Student: The target is a bacterial Pleckstrin homology domain-containing protein from Pythium: MKIGVVSDLTGGADICAPVTDLASLQALAFLAPSEGALLALSSAKEEYTFTNEALVTVTGASAMSTKRTVQRYEYQTHHLHALRFETCGVTDRDCELKFAMGRQEFSIDIAKAEQTTAQFYYRVLSELSRAQEEHLRQWDFAKLALDASVRATTVQDTSGGGKLLVEQTNALQEWYHTTFSTTNPRCYKSVLETALQRASST

The starting binder is a nanobody: DVQLVESGGGLVQPGGSLRLSCAASESPVSANFMAWYRQGPGEQRELVAVIFVLGSTSYADSVKGRFTISRDNAKNMVYLLMSNLRPEDTAVYYCNRFFDNPWGQGTQVTVSS

The predicted pose of the binder on its target:
């Protein structure tokens, strides 16, 4: 009999703990070659893995331990926000880590014995959220600057016809591509690794 | 559960060098954060160096420029190369996965003349 069976019998199958051996994560089978797990929480039924690029979740049906659903929430397109840590009271058996990734809300129950490590995870995720907010603001500012530049400039295509319009369109598309890539990175490796090291020092 | 065995400690003179080794038996060091910690007499255990899954390294300020963490994925080993050792580096050194309990026995490093 495995831990999952005992947890189901006691009602603790949804209570997560930090994963210390990242090699054990089911999520690893679904990562890109350049992707690596940086921190994770798991229970008998649920696995939450934060990589350098995404939150990857693996969830099982309550009665069926062999069927798993894998979901991926990329940092580039899913802002981690509304981060909240609810500490355990005297009578509580777990504490809670709550957040959203884009529109998806998460509430992760964490064993009371792991509260110190869960607070550490909160600090790391807080740094990720802040870095994403900074990038979102940079993208918003860049779009406003473009709008202001367009309003300040009057350009009419009266020569070359469609050729000049195509060139202007291509230049704008290149600007959008470059600016989006700069302000919406796919990888947050440096942010997360720095946060992990900093949080473990305190 | 991963078994980690530290070795390579010893007595060394100030300014000397040592290389500590950490052998992992069950889980790949390449798939984990691997770290060296130390605990001096009457002190709390402190993080010394970490090597992240993707290969980046980070060091405590007190050892930057003197210590180098590395790994050999084929041998499933992690190393700490300590150079220009000082008496304040005297401690028991532990290898562990980042955030893991429990701790091994460690390896004693003593720096004295």
């Amino acid at each position: 009999m495995k831990i999952g069976v005992v947890s189901d019998l006691t009602g603790g199958a949804d209570i997560c703990a930090p994963v210390t051996d990242l090699a054990s994560l089911q999520a690893l089978a679904f990562l890109a070659p350049s992707e690596g797990a940086l921190l994770a929480l798991s229970s008998a039924k649920e696995e939450y893995t934060f990589t350098n690029e995404a939150l990857v979740t693996v969830t099982g049906a309550s009665a069926m331990s062999t069927k798993r659903t894998v979901q991926r929430y990329e940092y580039q397109t899913h802002h981690l926000h509304a981060l909240r840590f609810e500490t355990c009271g005297v009578t509580d058996r777990d504490c809670e880590l709550k957040f959203a990734m884009g529109r998806q809300e998460f509430s992760i129950d964490i064993a009371k014995a792991e509260q110190t490590t869960a607070q550490f995870y909160y600090r790391v995720l807080s740094e990720l959220s802040r870095a994403q907010e900074e990038h979102l603001r940079q993208w918003d500012f860049a779009k406003l600057a473009l709008d202001a530049s367009v309003r300040a400039t009057t350009v009419q295509d009266t020569s070359g016809g469609g050729k000049l319009l195509v060139e202007q369109t291509n230049a704008l598309q290149e600007w959008y591509h470059t600016t989006f890539s700069t302000t919406n990175p796919r990888c947050y490796k440096s942010v997360l690794e720095t946060a992990l090291q900093r949080a473990s020092s305190t | 559960d991963v078994q980690l065995v530290e070795s390579g400690g010893g007595l060394v003179q100030p300014g000397g060098s040592l290389r500590l080794s950490c052998a992992a038996s069950e889980s790949p060091v390449s798939a984990n954060f691997m770290a060296w910690y130390r605990q001096g007499p009457g002190e709390q255990r402190e993080l010394v160096a970490v090597i992240f899954v993707l290969g980046s390294t980070s060091y405590a300020d007190s050892v930057k420029g003197r210590f180098t963490i590395s790994r050999d994925n084929a041998k499933n080993m992690v190393y700490l190369l300590m150079s220009n050792l000082r008496p304040e580096d005297t401690a028991v050194y532990y290898c562990n996965r980042f955030f893991d309990n429990p701790w091994g026995q460690g390896t004693q490093v003593t720096v004295s003349s």

How does it sit?

Tutor: Every structure and binding outcome here is computed, not measured. Numbering is sequential along each chain, without an antibody scheme.

In the binder's CDR1, S27 and N32 hydrogen-bond to target D21, while F33 rests against target L22, L38 and L196. In CDR2, F52, L54 and S56 meet the target helix bearing K189, E193 and L196. In CDR3, R97 forms a salt bridge with target D21, and F98 and F99 cover a hydrophobic patch around target F120 and L196.

Student: What does S27L do to the interaction?

Tutor: It is predicted to loosen it greatly. Leucine cannot keep serine's hydrogen bond to target D21, and no reliable pose emerges.

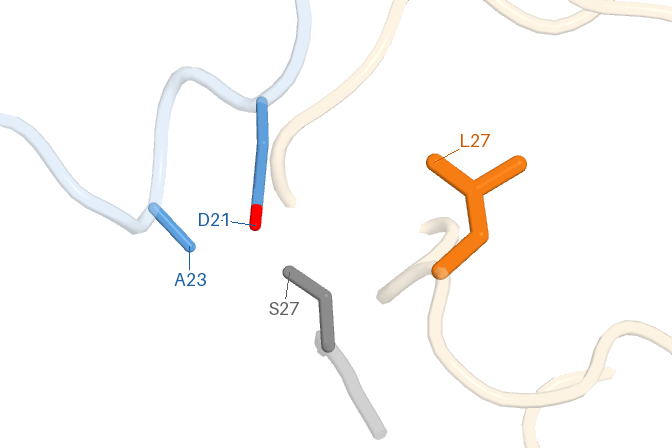
S27L near target D21 and A23, with the old side chain gray, the new one orange and target residues blue. Each close-up shows one of several predicted models, with close polar atoms joined by dashes; the text goes by what most predictions agree on, which may be fewer bonds.

Student: Should I worry that S27G/F98M might wreck binding?

Tutor: Yes, predicted binding worsens sharply. The hydroxyl bonding to target D21 and the ring against target L196 and S200 both go. The mutant has no dependable placement, and either substitution could be responsible.

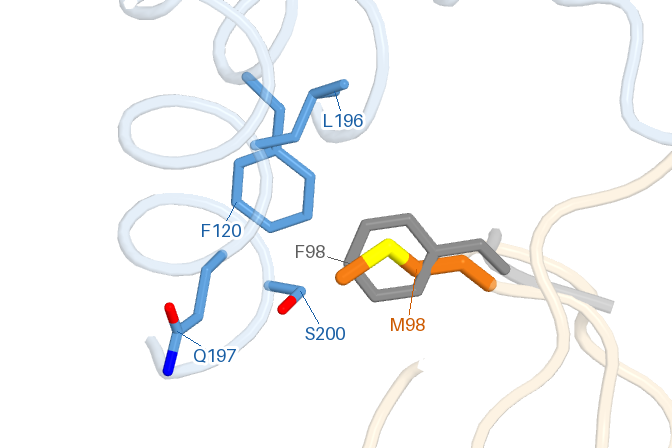
F98M beside target F120, L196, Q197 and S200.

Student: Does S56R make this a better binder?

Tutor: No, a far worse one in the prediction. Serine hydrogen-bonds to target K189 and E193. Arginine leaves the docking uncertain, perhaps because it is too long and brings positive charge near that lysine.

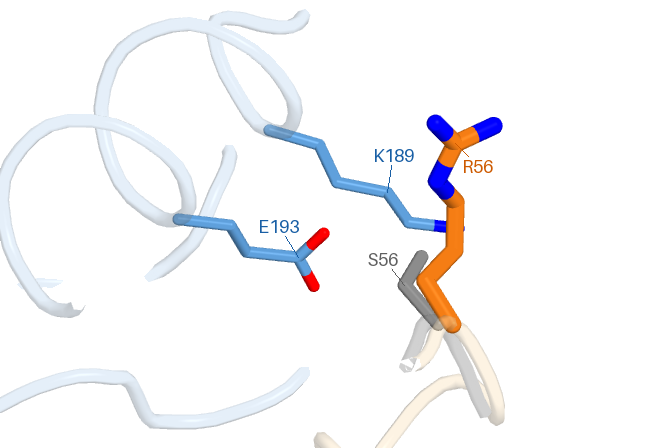
S56R laid onto the earlier pose, near target K189 and E193.

Student: If we introduce L54N, should we expect improvement?

Tutor: No, expect a steep decline. This CDR2 leucine nestles against target G36, N52 and K189. Polar asparagine yields no convincing pose, suggesting that nonpolar packing matters here.

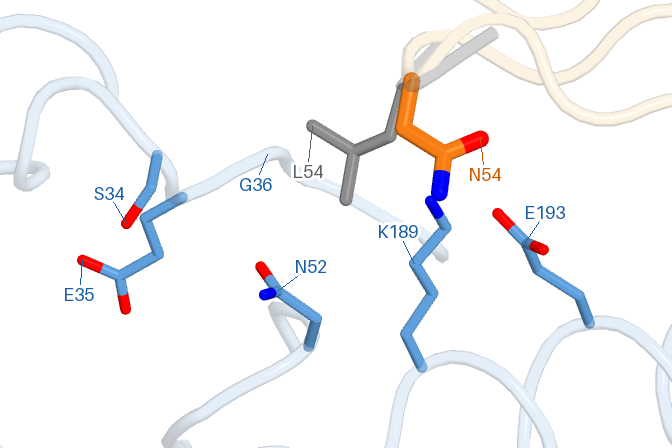
L54N laid onto the earlier pose, near target G36, N52 and K189.

Student: Where does S27Y stand relative to the running best?

Tutor: Far behind in predicted binding, with no settled pose. Tyrosine has a hydroxyl, but probably holds it too far out to replace serine's bond to target D21.

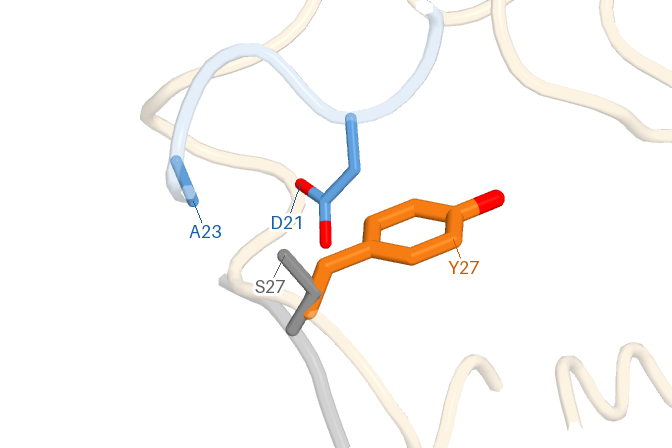
S27Y laid onto the earlier pose, near target D21 and A23.

Student: Is V53M/S58E harmful or helpful to the complex?

Tutor: Very harmful, as modelled. In CDR2, V53 only grazes target L22, G36 and A37, and S58 brushes target Q197. Such light contacts don't explain why the mutant cannot be placed reliably.

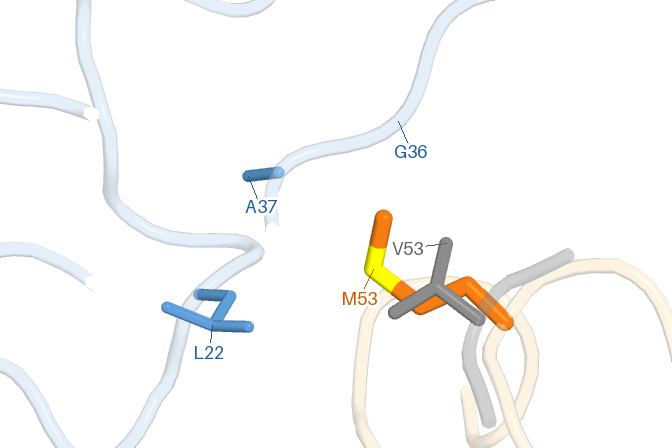
V53M laid onto the earlier pose, near target L22, G36 and A37.

Student: Say what S27L/D100Y does to the interaction.

Tutor: It tightens the predicted interaction, and the pair becomes the running best. L27 lies against target D21 without the hydrogen bond, and CDR3's Y100 meets target T20 as aspartate does. Binder R97 trades its salt bridge for a hydrogen bond to target T20's backbone, and binder F99 gains target T117 and Y121. Since S27L alone fares badly, D100Y appears to rescue it.

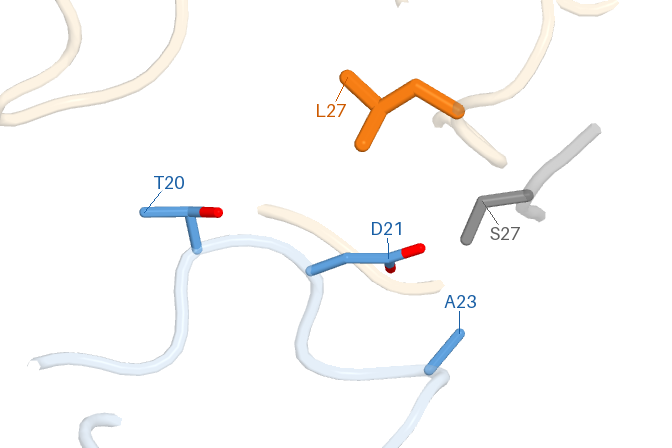
S27L beside target T20, D21 and A23.

Student: I'm worried R97K might wreck binding. Should I be?

Tutor: Yes, binding is predicted to fall steeply, and the pose becomes doubtful. Lysine keeps the charge but may not reproduce arginine's hydrogen bond to target T20's backbone.

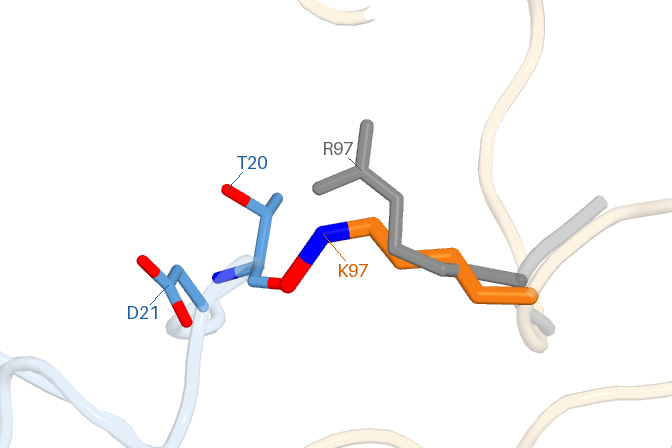
R97K beside target T20 and D21.

Student: Does F99Y make the binder better?

Tutor: No, it is predicted to be worse. Phenylalanine touches target T117, F120, Y121 and S200, while tyrosine keeps only F120. The added hydroxyl may fit poorly between these helices.

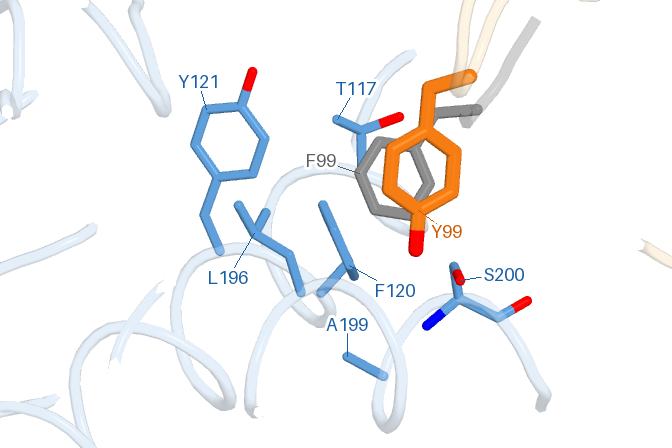
F99Y among target T117, F120, Y121 and S200.

Student: Should we expect improvement from F98D/F99Y?

Tutor: No, expect a large decline, without a trustworthy pose. This is worse than F99Y alone, plausibly because aspartate puts a charge where F98 covers target L196, Q197 and S200.

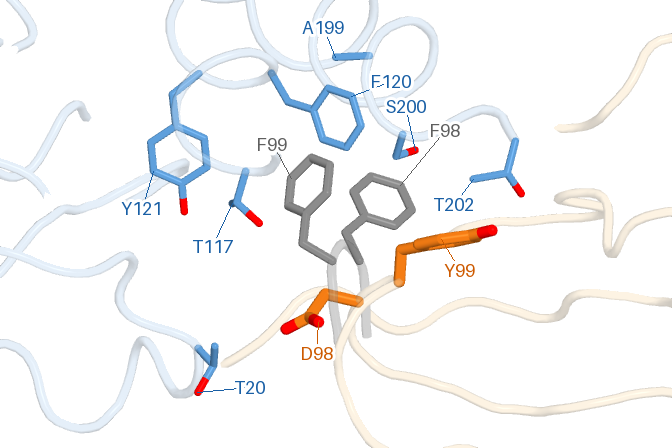
F98D/F99Y laid onto the earlier pose, near target F120, Y121 and S200.

Student: Where does F33N stand against the running best?

Tutor: Far ahead in predicted binding, so it is carried forward. The CDR1 ring against target L22 and L38 gives way to an amide that hydrogen-bonds to L38's backbone. That strand may suit a small polar partner better. Binder R97 also gains packing with target T20, while binder F99 loses target Y121.

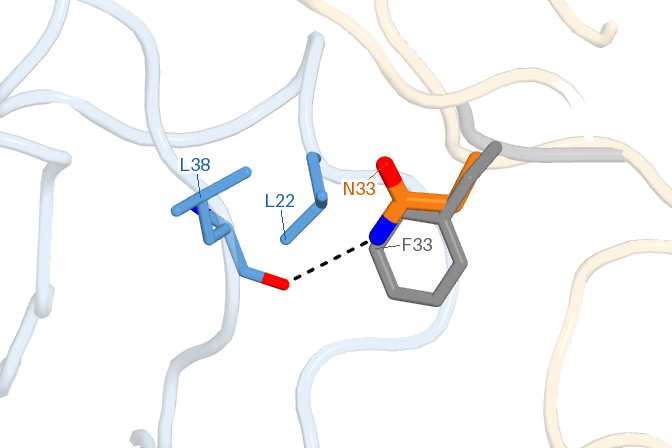
F33N beside target L22 and L38.

Student: Is N32L/F99Y harmful or helpful?

Tutor: Strongly harmful in the prediction, with no clear docking. Leucine cannot make N32's hydrogen bonds to target D21 and the L22 backbone. But F99Y, at the contact with target F120 and S200, is already unfavorable alone, so the blame may be shared.

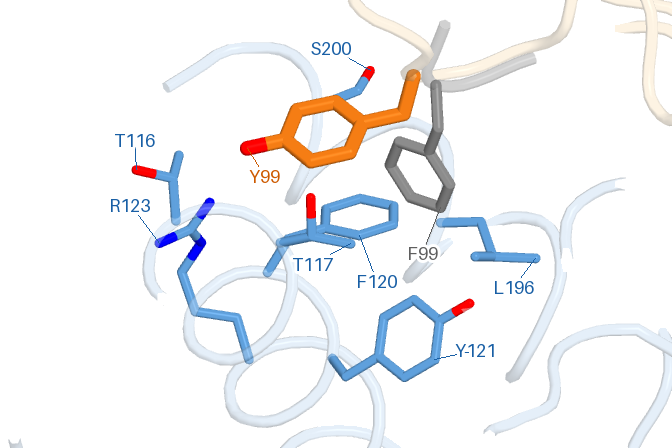
F99Y near target T117, F120, Y121 and S200.

Student: What does R97Y do to the interaction?

Tutor: Nothing notable; the predicted interaction holds, and the running best keeps R97. Tyrosine loses the hold on target T20 and finds no steady partner. CDR1 loses its packing with target A23 and a hydrogen bond to target D21, but gains bonds to the target backbone at T20 and L22, which may compensate.

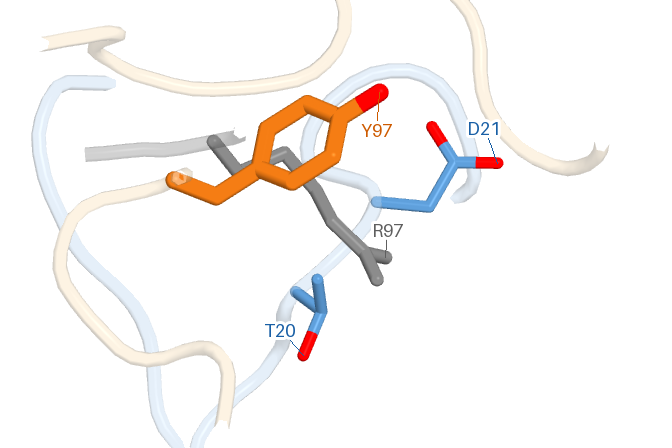
R97Y near target T20 and D21.

Student: Should I worry about N32Y/L54N?

Tutor: Yes, expect much weaker binding and an unresolved pose. It disturbs both N32's bonds to target D21 and L22 and L54's packing against target G36, N52 and K189. L54N is damaging alone, so tyrosine's share is unclear.

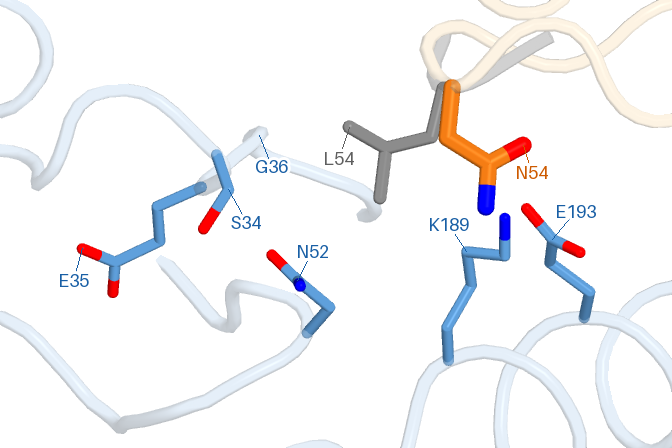
L54N laid onto the earlier pose, beside target G36, N52 and K189.

Student: Does N32T make a better binder?

Tutor: No, a much worse one, as computed. Threonine only skims target T20 and D21, apparently too short for asparagine's hydrogen bonds. Neighboring contacts shift, and binder R97 loses its bond to target T20.

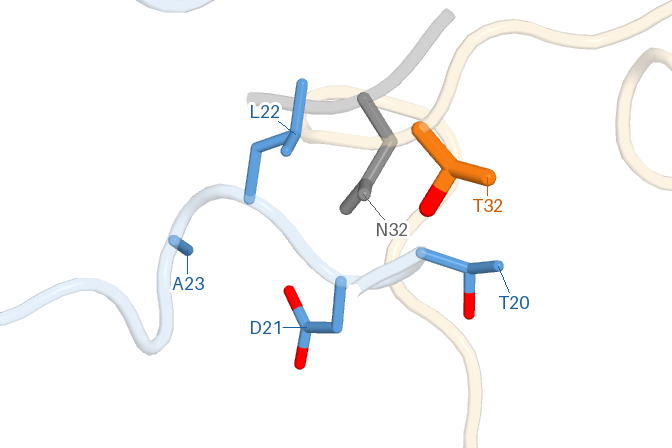
N32T beside target T20, D21, L22 and A23.

Student: If we introduce R97N, should the binder improve?

Tutor: Yes, improvement is expected, and the substitution is kept. Asparagine gives up packing against target T20 but preserves the backbone hydrogen bond. Binder Y100 gains a hydrogen bond to target Y121, and framework L47 meets target Q197. The smaller side chain may let these residues settle closer.

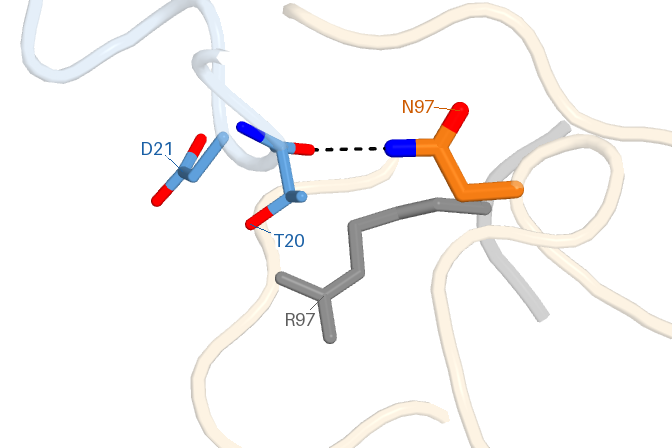
R97N beside target T20 and D21.

Student: Where does F52N stand relative to the running best?

Tutor: Far behind, by prediction. The CDR2 ring lies on target E193 and L196, whereas asparagine bonds to target V19's backbone in a different pose. The ring probably helps orient the binder.

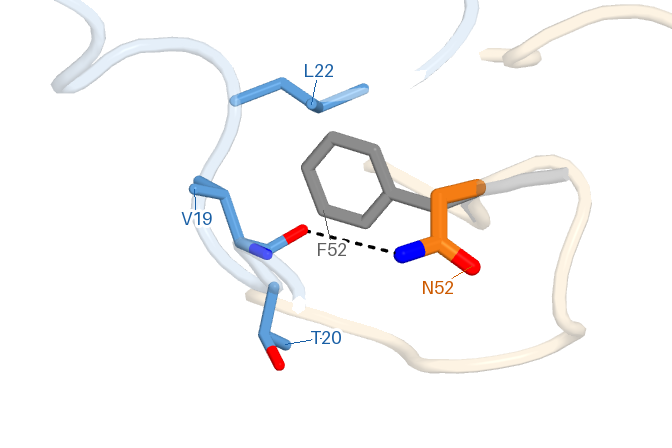
F52N near target V19, T20 and L22, with the old binder laid onto the new pose.

Student: Which design is best overall?

Tutor: S27L/F33N/R97N/D100Y, which has a confidently modelled interface and far better predicted binding than the start: DVQLVESGGGLVQPGGSLRLSCAASELPVSANNMAWYRQGPGEQRELVAVIFVLGSTSYADSVKGRFTISRDNAKNMVYLLMSNLRPEDTAVYYCNNFFYNPWGQGTQVTVSS

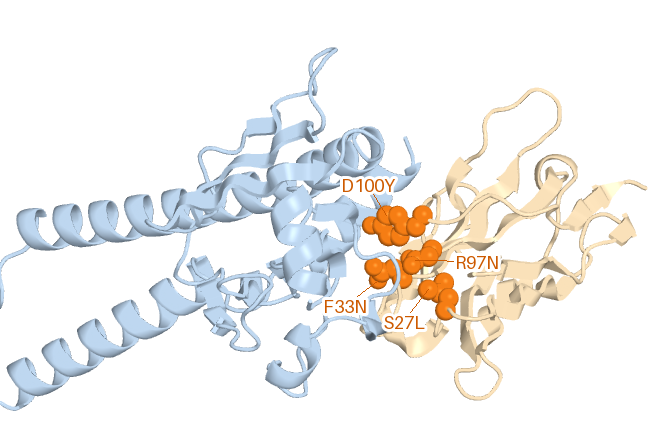
The final complex, with the target pale blue, the binder pale orange and side chains differing from the start as orange spheres.

Student: What does this target want from a binder?

Tutor: The predictions favor compact hydrogen-bonding groups facing its T20–L22 loop and L38 strand, supplied by asparagines at binder positions 32, 33 and 97. Position 97 needs no positive charge. They also favor nonpolar packing along the target's helices, from binder F52, L54, F98 and F99, with a small S56 bonding to target E193. Binder Y100 links target T20 and Y121, and binder L27 is favored only in its company.

They argue against leucine or tyrosine alone at binder position 27, threonine at 32, asparagine at 52 or 54, arginine at 56, lysine at 97 and tyrosine at 99. Location matters: swapping phenylalanine for asparagine is strongly favored beside the target's strand and strongly disfavored against its helix.